# Fitting a minibinder to a DUF4359 domain-containing protein

A surface that mixes exposed hydrocarbon with charged and polar groups poses a double problem. A binder must cover the nonpolar side chains while leaving their polar neighbours either solvated or paired. The target here, a DUF4359 domain-containing protein from Prevotella intermedia, presents such a surface across its helices and loops. Every structure and effect described below comes from computational prediction rather than measurement.

Target sequence: MGTKMKILLRLLFLFIPFTLQAQSDWVKEAKGVALCECIKQMNMLADSTTVIIKDYSISYFIQMTDLPPQLTMEVVAYVKEHYKDYISIPQEIGGNMIGLSCWEFYHSKALDDNIRKIVSRYKPVRISKGRTNKRQKHK

Starting binder, 78 residues: GVKHSYEVEDPEDDMRVWIFVDEEGEPLVVVRMPKKKLVDIITEVTPEEIRITIRTKKFVYIFIISPEGELEIIRIPR

The two are predicted to dock like this:
């Protein structure tokens, strides 16, 4: 069992993690979409009639992702249905706590479970055709 | 849910666009093209229409969606 055999075994394992890494990257991007959408939705509730500095995060963040467009739409739909569970306001001074509320939403188990379920229904492009692996690839 | 969806392609600008409109009439826009070519995206929603303006280095695209879901596209050279 020489050094060449150990190197070969290492090379074989490189393909498996690469596929899992692509799914993990989409989970991270989808959670970013969810965070930006949470902030948009809560801002719309807090100040729908007053002109404030617009937060363009969701519009720009979506275009920075590699998510399938339908996946992005499903994430946005999930957020619109569930963000209200995280609304909080200060008890005595008024105002809003959008940043803290969306932080709690972002880190919730419910979001993580649902994002992973959504992502699992989508298949990434096959990478062994030459993006990675060895042959080329890094991101 | 999604009330309407649209998929539009312009090979001259290496651009693909997806537009989803939910049951409340709110659009979601996804643009795929080389990022250096995309300048901005502006969405305006009124009772009469949804208007989506996409500016690229070469063109201004105006997508107009009626309440009935009809899509009109105007492309203007820059």
């Amino acid at each position: 069992m020489g050094t060449k055999m150990k190197i070969l075994l290492r090379l074989l394992f490189l393909f498996i993690p690469f596929t899992l890494q692509a799914q993990s990257d989409w989970v991270k991007e989808a959670k970013g979409v969810a965070l930006c959408e949470c902030i948009k939705q809560m801002n719309m509730l807090a100040d729908s009639t007053t002109v404030i500095i617009k937060d363009y995060s969701i519009s720009y963040f979506i275009q920075m992702t590699d998510l399938p467009p339908q996946l992005t739409m499903e994430v946005v739909a999930y957020v619109k249905e569930h963000y209200k569970d995280y609304i909080s306001i200060p008890q005595e001074i008024g105002g809003n706590m959008i940043g803290l509320s969306c932080w709690e939403f972002y880190h919730s188990k419910a979001l993580d479970d649902n994002i992973r379920k959504i992502v699992s229904r989508y298949k990434p492009v096959r990478i062994s055709k030459g993006r990675t692996n060895k042959r080329q690839k890094h991101k | 849910g999604v009330k309407h969806s649209y998929e539009v392609e312009d090979p001259e600008d290496d651009m693909r666009v997806w537009i989803f409109v939910d049951e409340e009439g709110e659009p979601l826009v996804v643009v795929r093209m080389p990022k250096k070519k995309l300048v901005d995206i502006i969405t305006e929603v009124t009772p009469e229409e949804i208007r989506i303006t996409i500016r690229t280095k070469k063109f201004v695209y105006i997508f107009i969606i009626s309440p009935e879901g009809e899509l009109e596209i105007i492309r203007i050279p820059r």

In the starting complex, binder residues Val2, Trp18, Phe20, Leu28 and Val30 cover a helical patch that includes target Ile62, Pro69, Met73 and Val76. At one edge, binder Asp22 pairs with target Lys80, and binder Glu26 with target Lys40 and Lys80. At another, binder Arg32 hydrogen bonds to the backbone of target Thr65 and Leu67. Each mutant is made from, and compared with, the best design so far, called the parent.

## Strands 2 and 3 and the helical patch

The mutant F20V+D22Q+R32L ranks far lower than the parent. On binder strand 2, valine replaces a ring lying against target Pro69, Gln70 and Met73, and glutamine removes the charge facing target Lys80. On strand 3, the leucine side chain cannot donate arginine's hydrogen bonds. No reliable complex is predicted, so the new contacts are unknown, and any of these losses could matter.

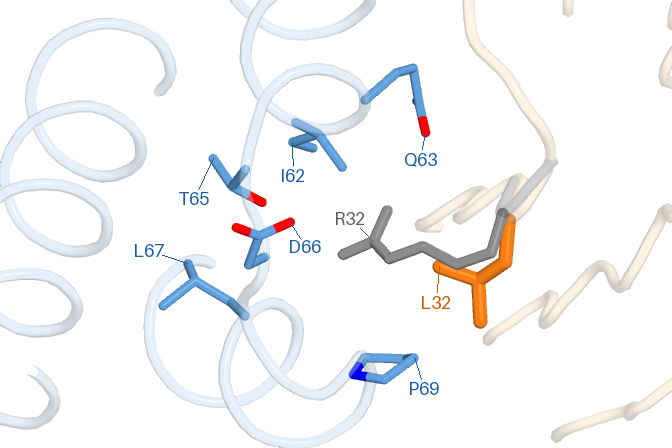
R32L laid onto the parent's pose near target Thr65, Asp66 and Leu67, with the old side chain gray, the new one orange and target residues blue. The close-ups each come from a single predicted structure, whose polar contacts are dashed; the text counts only contacts that most of the models share.

W18Q+L28K+R32L is expected to be a much weaker binder. In the parent, Trp18 rests on target Pro69, and Leu28 sits against target Thr72, Met73 and Val76. The mutant cannot be placed with confidence, but an amide and a charged amine probably suit this largely nonpolar surface poorly. The arginine is also missing again.

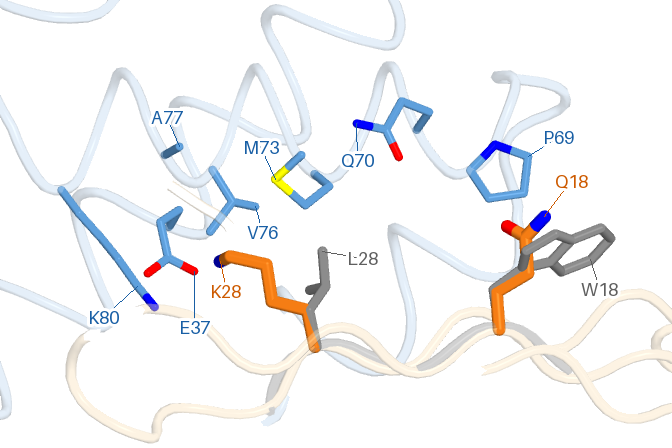
L28K and W18Q on the parent's pose, with target Pro69, Met73 and Val76.

With E26Y+V30T+R32Y, the design ranks much lower. All three positions lie on binder strand 3. The replacements remove an acid that bridges two target lysines, put a hydroxyl where valine meets target Ile62 and Pro69, and exchange a flexible hydrogen bond donor for a rigid ring. The binding mode becomes uncertain, and the three effects cannot be separated.

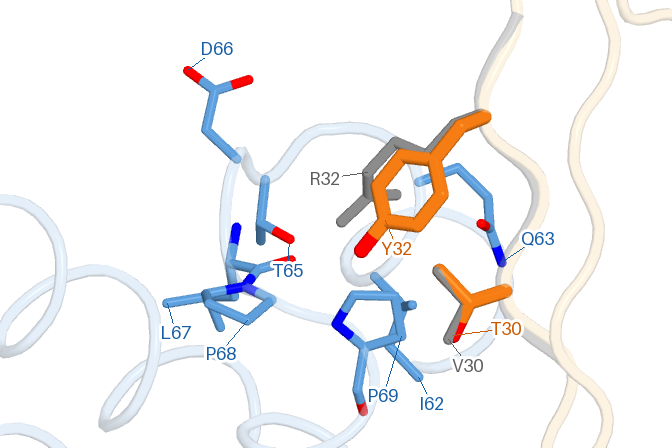
R32Y and V30T on the parent's pose, near target Ile62, Thr65, Leu67 and Pro69.

F20I+V31W also ranks far lower, and yields no trustworthy complex. Isoleucine keeps binder position 20 hydrophobic but lacks the flat face of phenylalanine. Binder Val31 bonds to target Gln63 through its backbone, which tryptophan could do in principle, although its bulk might disturb the strand.

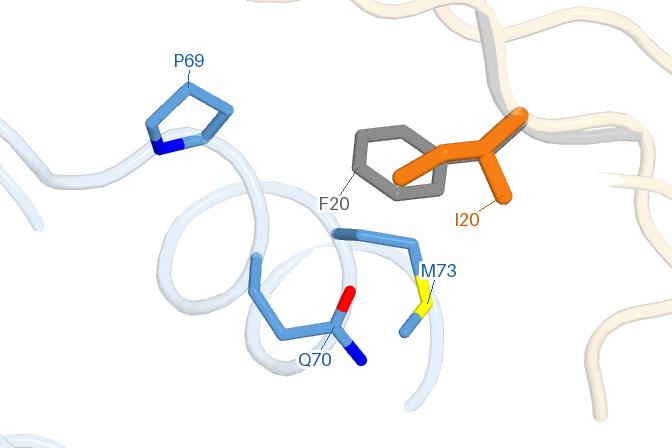
F20I on the parent's pose, beside target Pro69, Gln70 and Met73.

F20A+E26K+V29L is expected to bind far more weakly. Alanine removes the ring from the helical patch, while lysine at binder position 26 would face the like charges of target Lys40 and Lys80. Binder Val29 contributes a backbone hydrogen bond to target Gln63, so its replacement is harder to judge, especially as the mutant has no dependable pose.

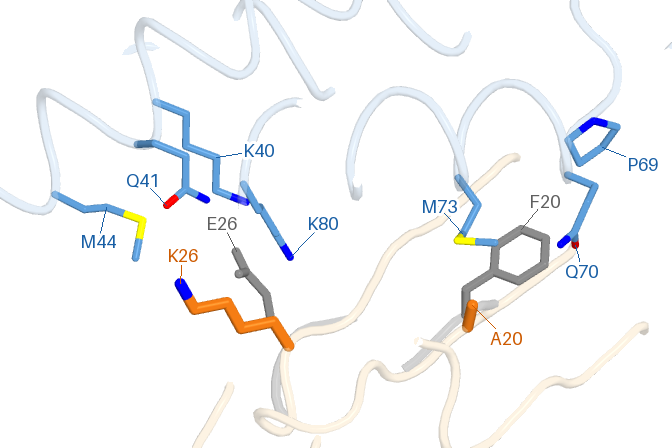
F20A and E26K on the parent's pose, with target Lys40, Pro69, Met73 and Lys80.

The combination W18L+F20R+R32N ranks far below the parent. Both binder aromatics over target Pro69 are gone, one exchanged for a charge, and asparagine is probably too short to reach the target backbone as arginine does. The prediction again settles on no clear arrangement.

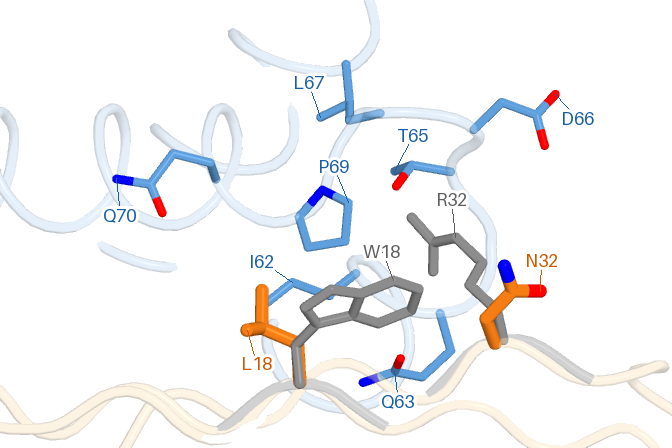
R32N and W18L on the parent's pose, near target Thr65, Leu67 and Pro69.

F20Y+V30N+K35L gives a design expected to be a far weaker binder, with its placement unresolved. Binder Lys35, in a loop, only grazes target Gln63 and Met64 in the parent. The other replacements add polar groups where the binder covers target Pro69, and the cost of stripping water from them is a plausible explanation.

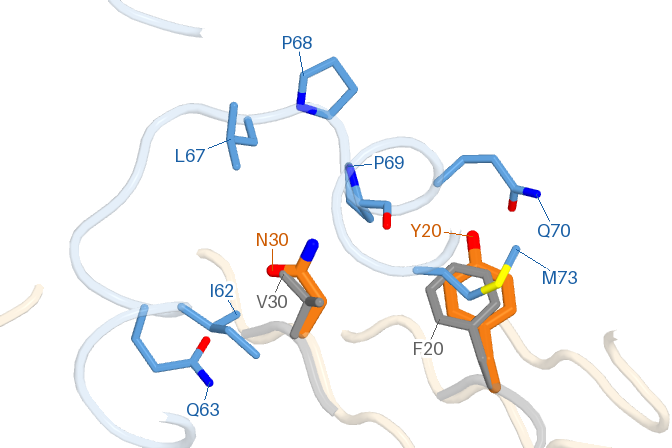
F20Y and V30N on the parent's pose, with target Ile62, Pro69 and Met73.

## The charged edge, the loop after strand 3 and the target's tail

E26D+R75E ranks higher and becomes the parent. Binder Asp26 is one methylene shorter than glutamate, yet keeps the salt bridges to target Lys40 and Lys80 as the pose shifts. Binder position 75, on strand 7, has no persistent target contact before or after. The shorter acid or the more negative overall charge may help, but the contacts do not explain the gain.

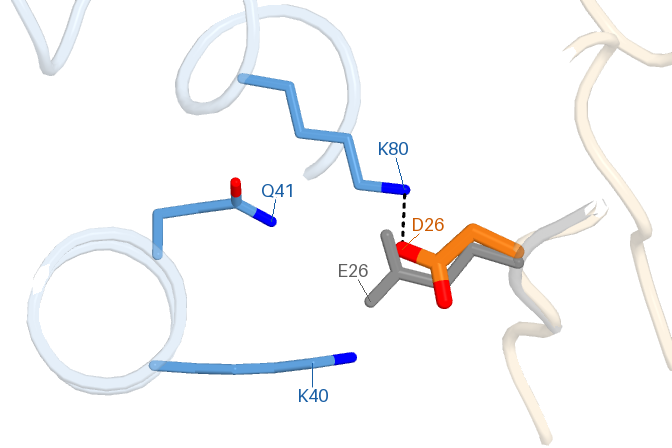
E26D with target Lys40, Gln41 and Lys80, the old binder laid onto the new pose.

S5E+L38P+I73V is expected to be a much stronger binder, and all three replacements are carried forward. On binder strand 1, Ser5 has no lasting contact, whereas Glu5 hydrogen bonds to target Gln70 and meets the target's terminal Lys139 through a salt bridge, packing and a backbone hydrogen bond. Binder Glu7 and Glu9 pair with the backbone of target Lys137 and Arg135, laying an acidic strand along a basic tail.

In the binder loop after strand 3, Pro38 touches target Tyr60, Gln63 and Met64, where leucine reaches only Gln63. Binder Val73 merely brushes target Gln136. As the pose shifts, binder Val29 and Val31 lose their bonds to target Gln63, and binder Arg32 its bond to target Thr65. The new tail and loop contacts presumably outweigh these losses.

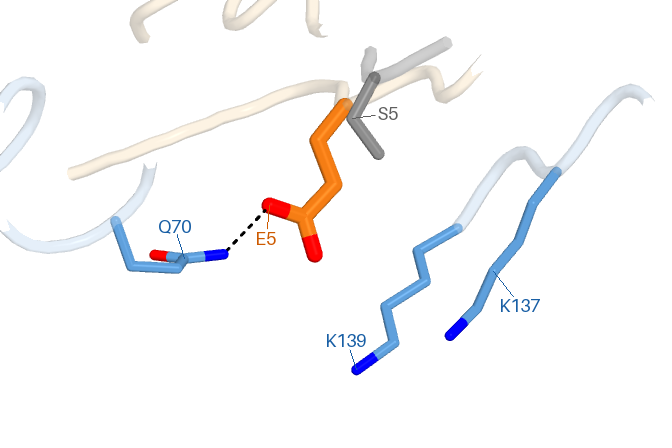
S5E with target Gln70, Lys137 and Lys139.

V8A+E75N ranks about level with the parent, which is retained. Binder Ala8 loses valine's faint contact with target Arg135 and Gln136, and Asn75 loses a salt bridge that Glu75 now makes with target Lys134. Some contacts of binder Glu5 and Tyr6 with the tail also disappear, suggesting that not every tail interaction contributes much.

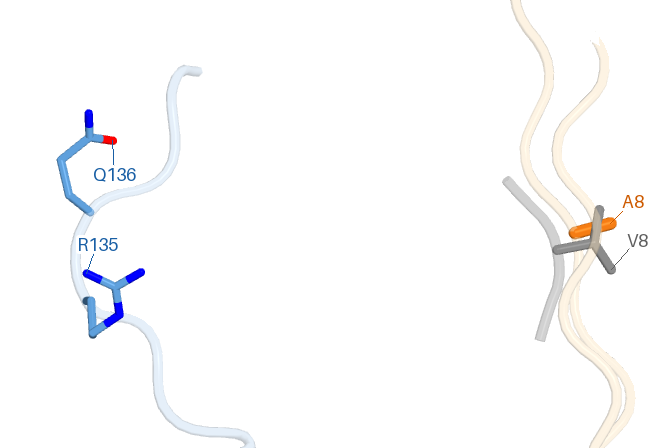
V8A beside target Arg135 and Gln136.

For E5F+E7F, the expectation is a much weaker binder. The binder adopts a different pose, with Phe5 against target Pro69 and Phe7 against target Gln136. The glutamates' bonds to target Gln70, Lys137 and Lys139 are gone. Added hydrophobic area apparently cannot substitute for polar pairing beside this lysine-rich segment.

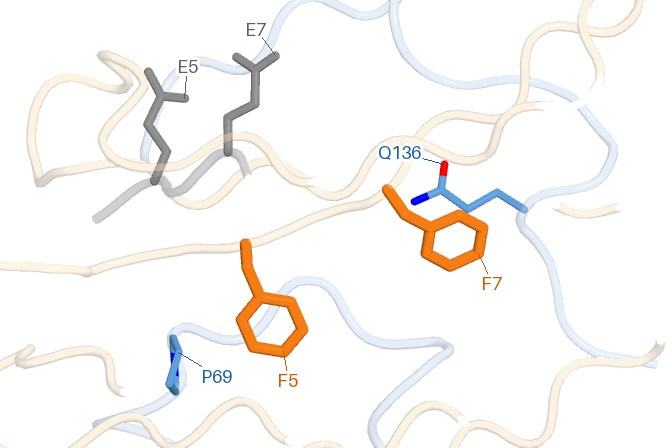
E5F and E7F with target Pro69 and Gln136, the old binder laid onto the new pose.

## The helical patch, the adjoining loop and strand 4

V8K+F20L+D40G ranks far lower, with no credible docking. Lysine brings positive charge near target Arg135, and leucine removes the aromatic face from the helical patch. Glycine replaces a binder loop residue that hydrogen bonds to target Tyr60, and may also loosen that loop. Each is a possible cause.

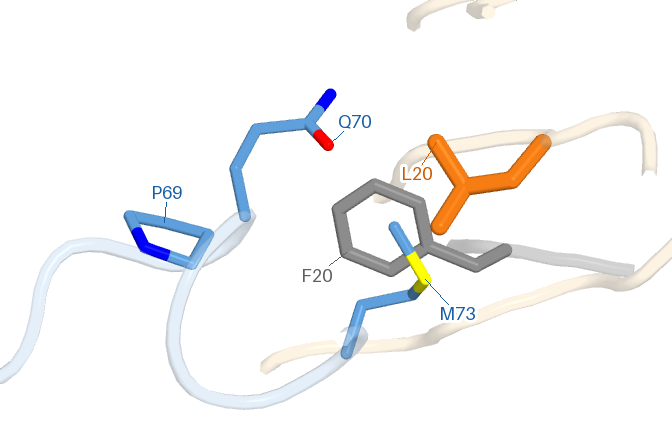
F20L on the parent's pose, facing target Pro69, Gln70 and Met73.

F20H+R32N is expected to be a far weaker binder. The smaller, more polar binder His20 keeps contact with target Met73 but loses Pro69 and Gln70. Binder Asn32 loses the hydrogen bond to target Leu67 and finds no stable substitute. Binder Val2, Glu5 and Glu9 also lose contacts, so the disturbance seems to spread beyond the replaced residues.

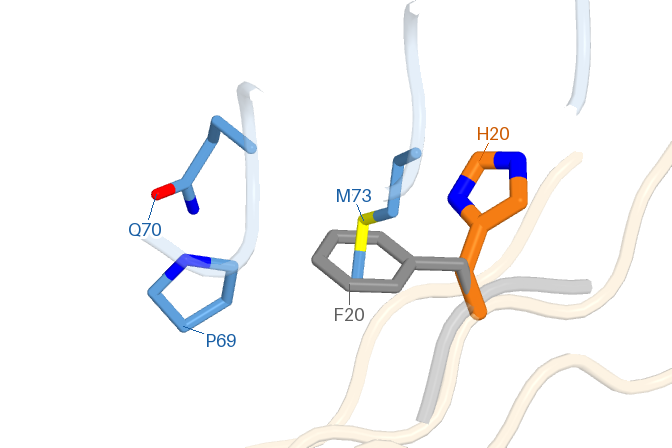
F20H with target Pro69, Gln70 and Met73.

The pair H4R+P38L ranks much lower. Binder Arg4 still lies against target His138 but lacks histidine's hydrogen bond to it. Binder Leu38 gives up target Tyr60 and Met64, keeping only Gln63. Binder Val29 and Val31 regain their bonds to that glutamine, while Val39 and Asp40 lose their hydrogen bonds to the target. This partial return to the starting pattern suggests that proline's constrained backbone organizes the loop, although its effect is not isolated.

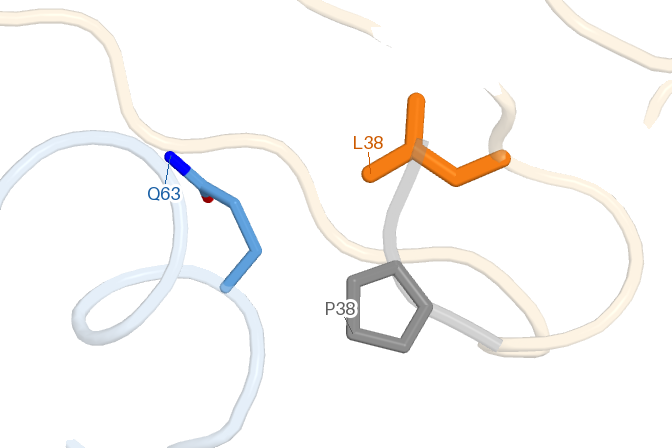
P38L beside target Gln63, the old binder laid onto the new pose.

F20W+D40P+V45Y is expected to be a stronger binder and takes over as parent. Binder Trp20 covers target Pro69, Gln70 and Met73, as phenylalanine does, with a larger ring system. Binder Pro40 trades the hydrogen bond to target Tyr60 for a glancing contact. On strand 4, where Val45 has no consistent partner, Tyr45 lies against target Met44 and Ile53 and pairs with the backbone of target Val51.

The pose shifts, and binder Asp26 picks up a salt bridge to target Lys40 and a hydrogen bond to Gln41, while approaching the like charge of target Glu37. Binder His4 parts from target His138, and binder Glu5 loses its bond to target Gln70. Broader nonpolar coverage plausibly explains the gain, but no single replacement can be credited.

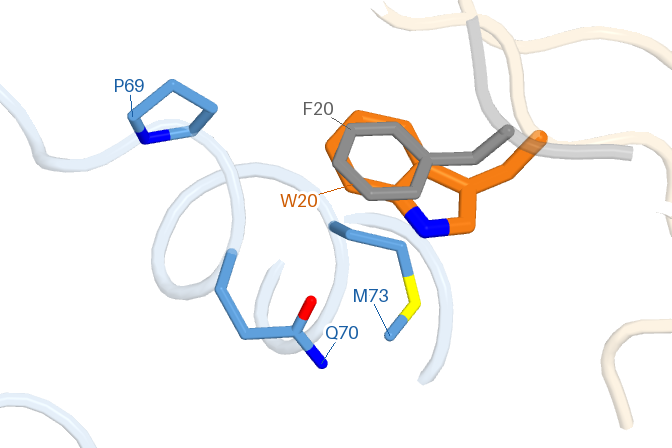
F20W with target Pro69, Gln70 and Met73.

L28P+P40Y+I41T ranks far below this parent, and its position on the target is uncertain. Proline lacks an amide hydrogen and may distort binder strand 3, besides removing the leucine that covers target Thr72, Met73 and Val76. The other replacements put a large ring near target Tyr60 and shorten the side chain resting on target Ser59.

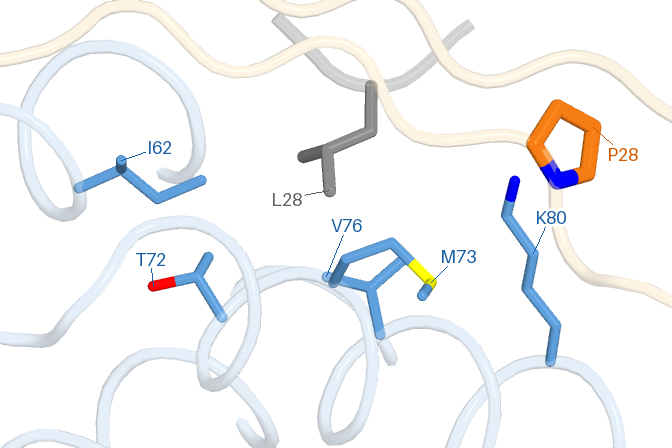
L28P on the parent's pose, near target Thr72, Met73 and Val76.

V39H+I41K+Y45I is expected to bind much more weakly. Binder His39 loses the backbone bond to target Gln63 and only skims Tyr60. Binder Lys41 hydrogen bonds to the backbone of target Ser59 in place of isoleucine's packing. Binder Ile45 keeps none of tyrosine's contacts, and in the shifted pose binder Asp26 and Leu28 lose some of theirs. Like valine, isoleucine may lack the reach needed at position 45.

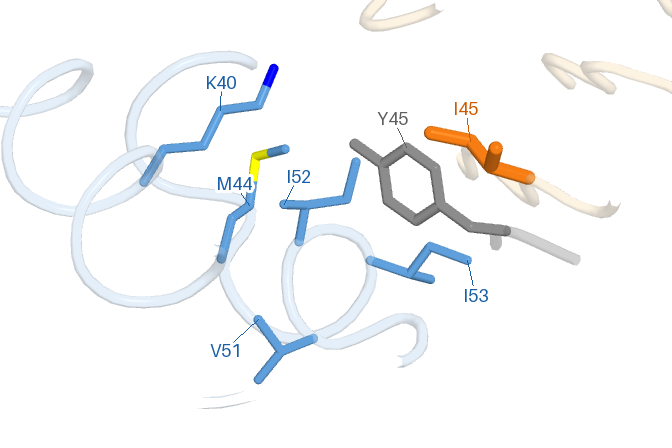
Y45I with target Met44, Val51 and Ile53.

## The whole interface

The best design carries S5E+F20W+E26D+L38P+D40P+V45Y+I73V+R75E. It ranks far higher than the start, and its interface is predicted with confidence.

Final sequence: GVKHEYEVEDPEDDMRVWIWVDEEGDPLVVVRMPKKKPVPIITEYTPEEIRITIRTKKFVYIFIISPEGELEVIEIPR

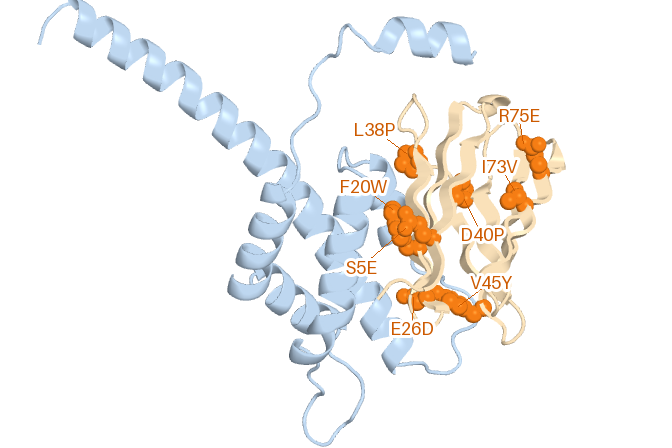
The final complex, with the target pale blue, the binder pale orange and side chains that differ from the start shown as orange spheres.

The predictions favor a nonpolar cover over target Pro69, Met73 and their neighbours, supplied by binder Trp18, Leu28, Val30 and either phenylalanine or tryptophan at position 20. Around it, they favor acids at binder positions 22 and 26 facing the target's lysines, and the long donor Arg32 reaching the backbone of target Leu67.

The highest-ranking interface extends through binder Pro38, against target Tyr60, Gln63 and Met64, into strand 4. There binder Ile42 meets target Ile52 and Tyr56, binder Thr43 and Tyr45 pair with the backbone of target Ile53 and Val51, and the Tyr45 ring adds packing. Contacts with the target's tail are absent from the final interface, making them a less certain goal.

The predictions disfavor designs that put polar groups into the nonpolar cover, proline at binder position 28 or aromatics in place of the strand 1 acids, and those that give up Arg32, Pro38 or the negative charge at position 26. Because every mutant combines replacements, these preferences remain inferences about the individual positions.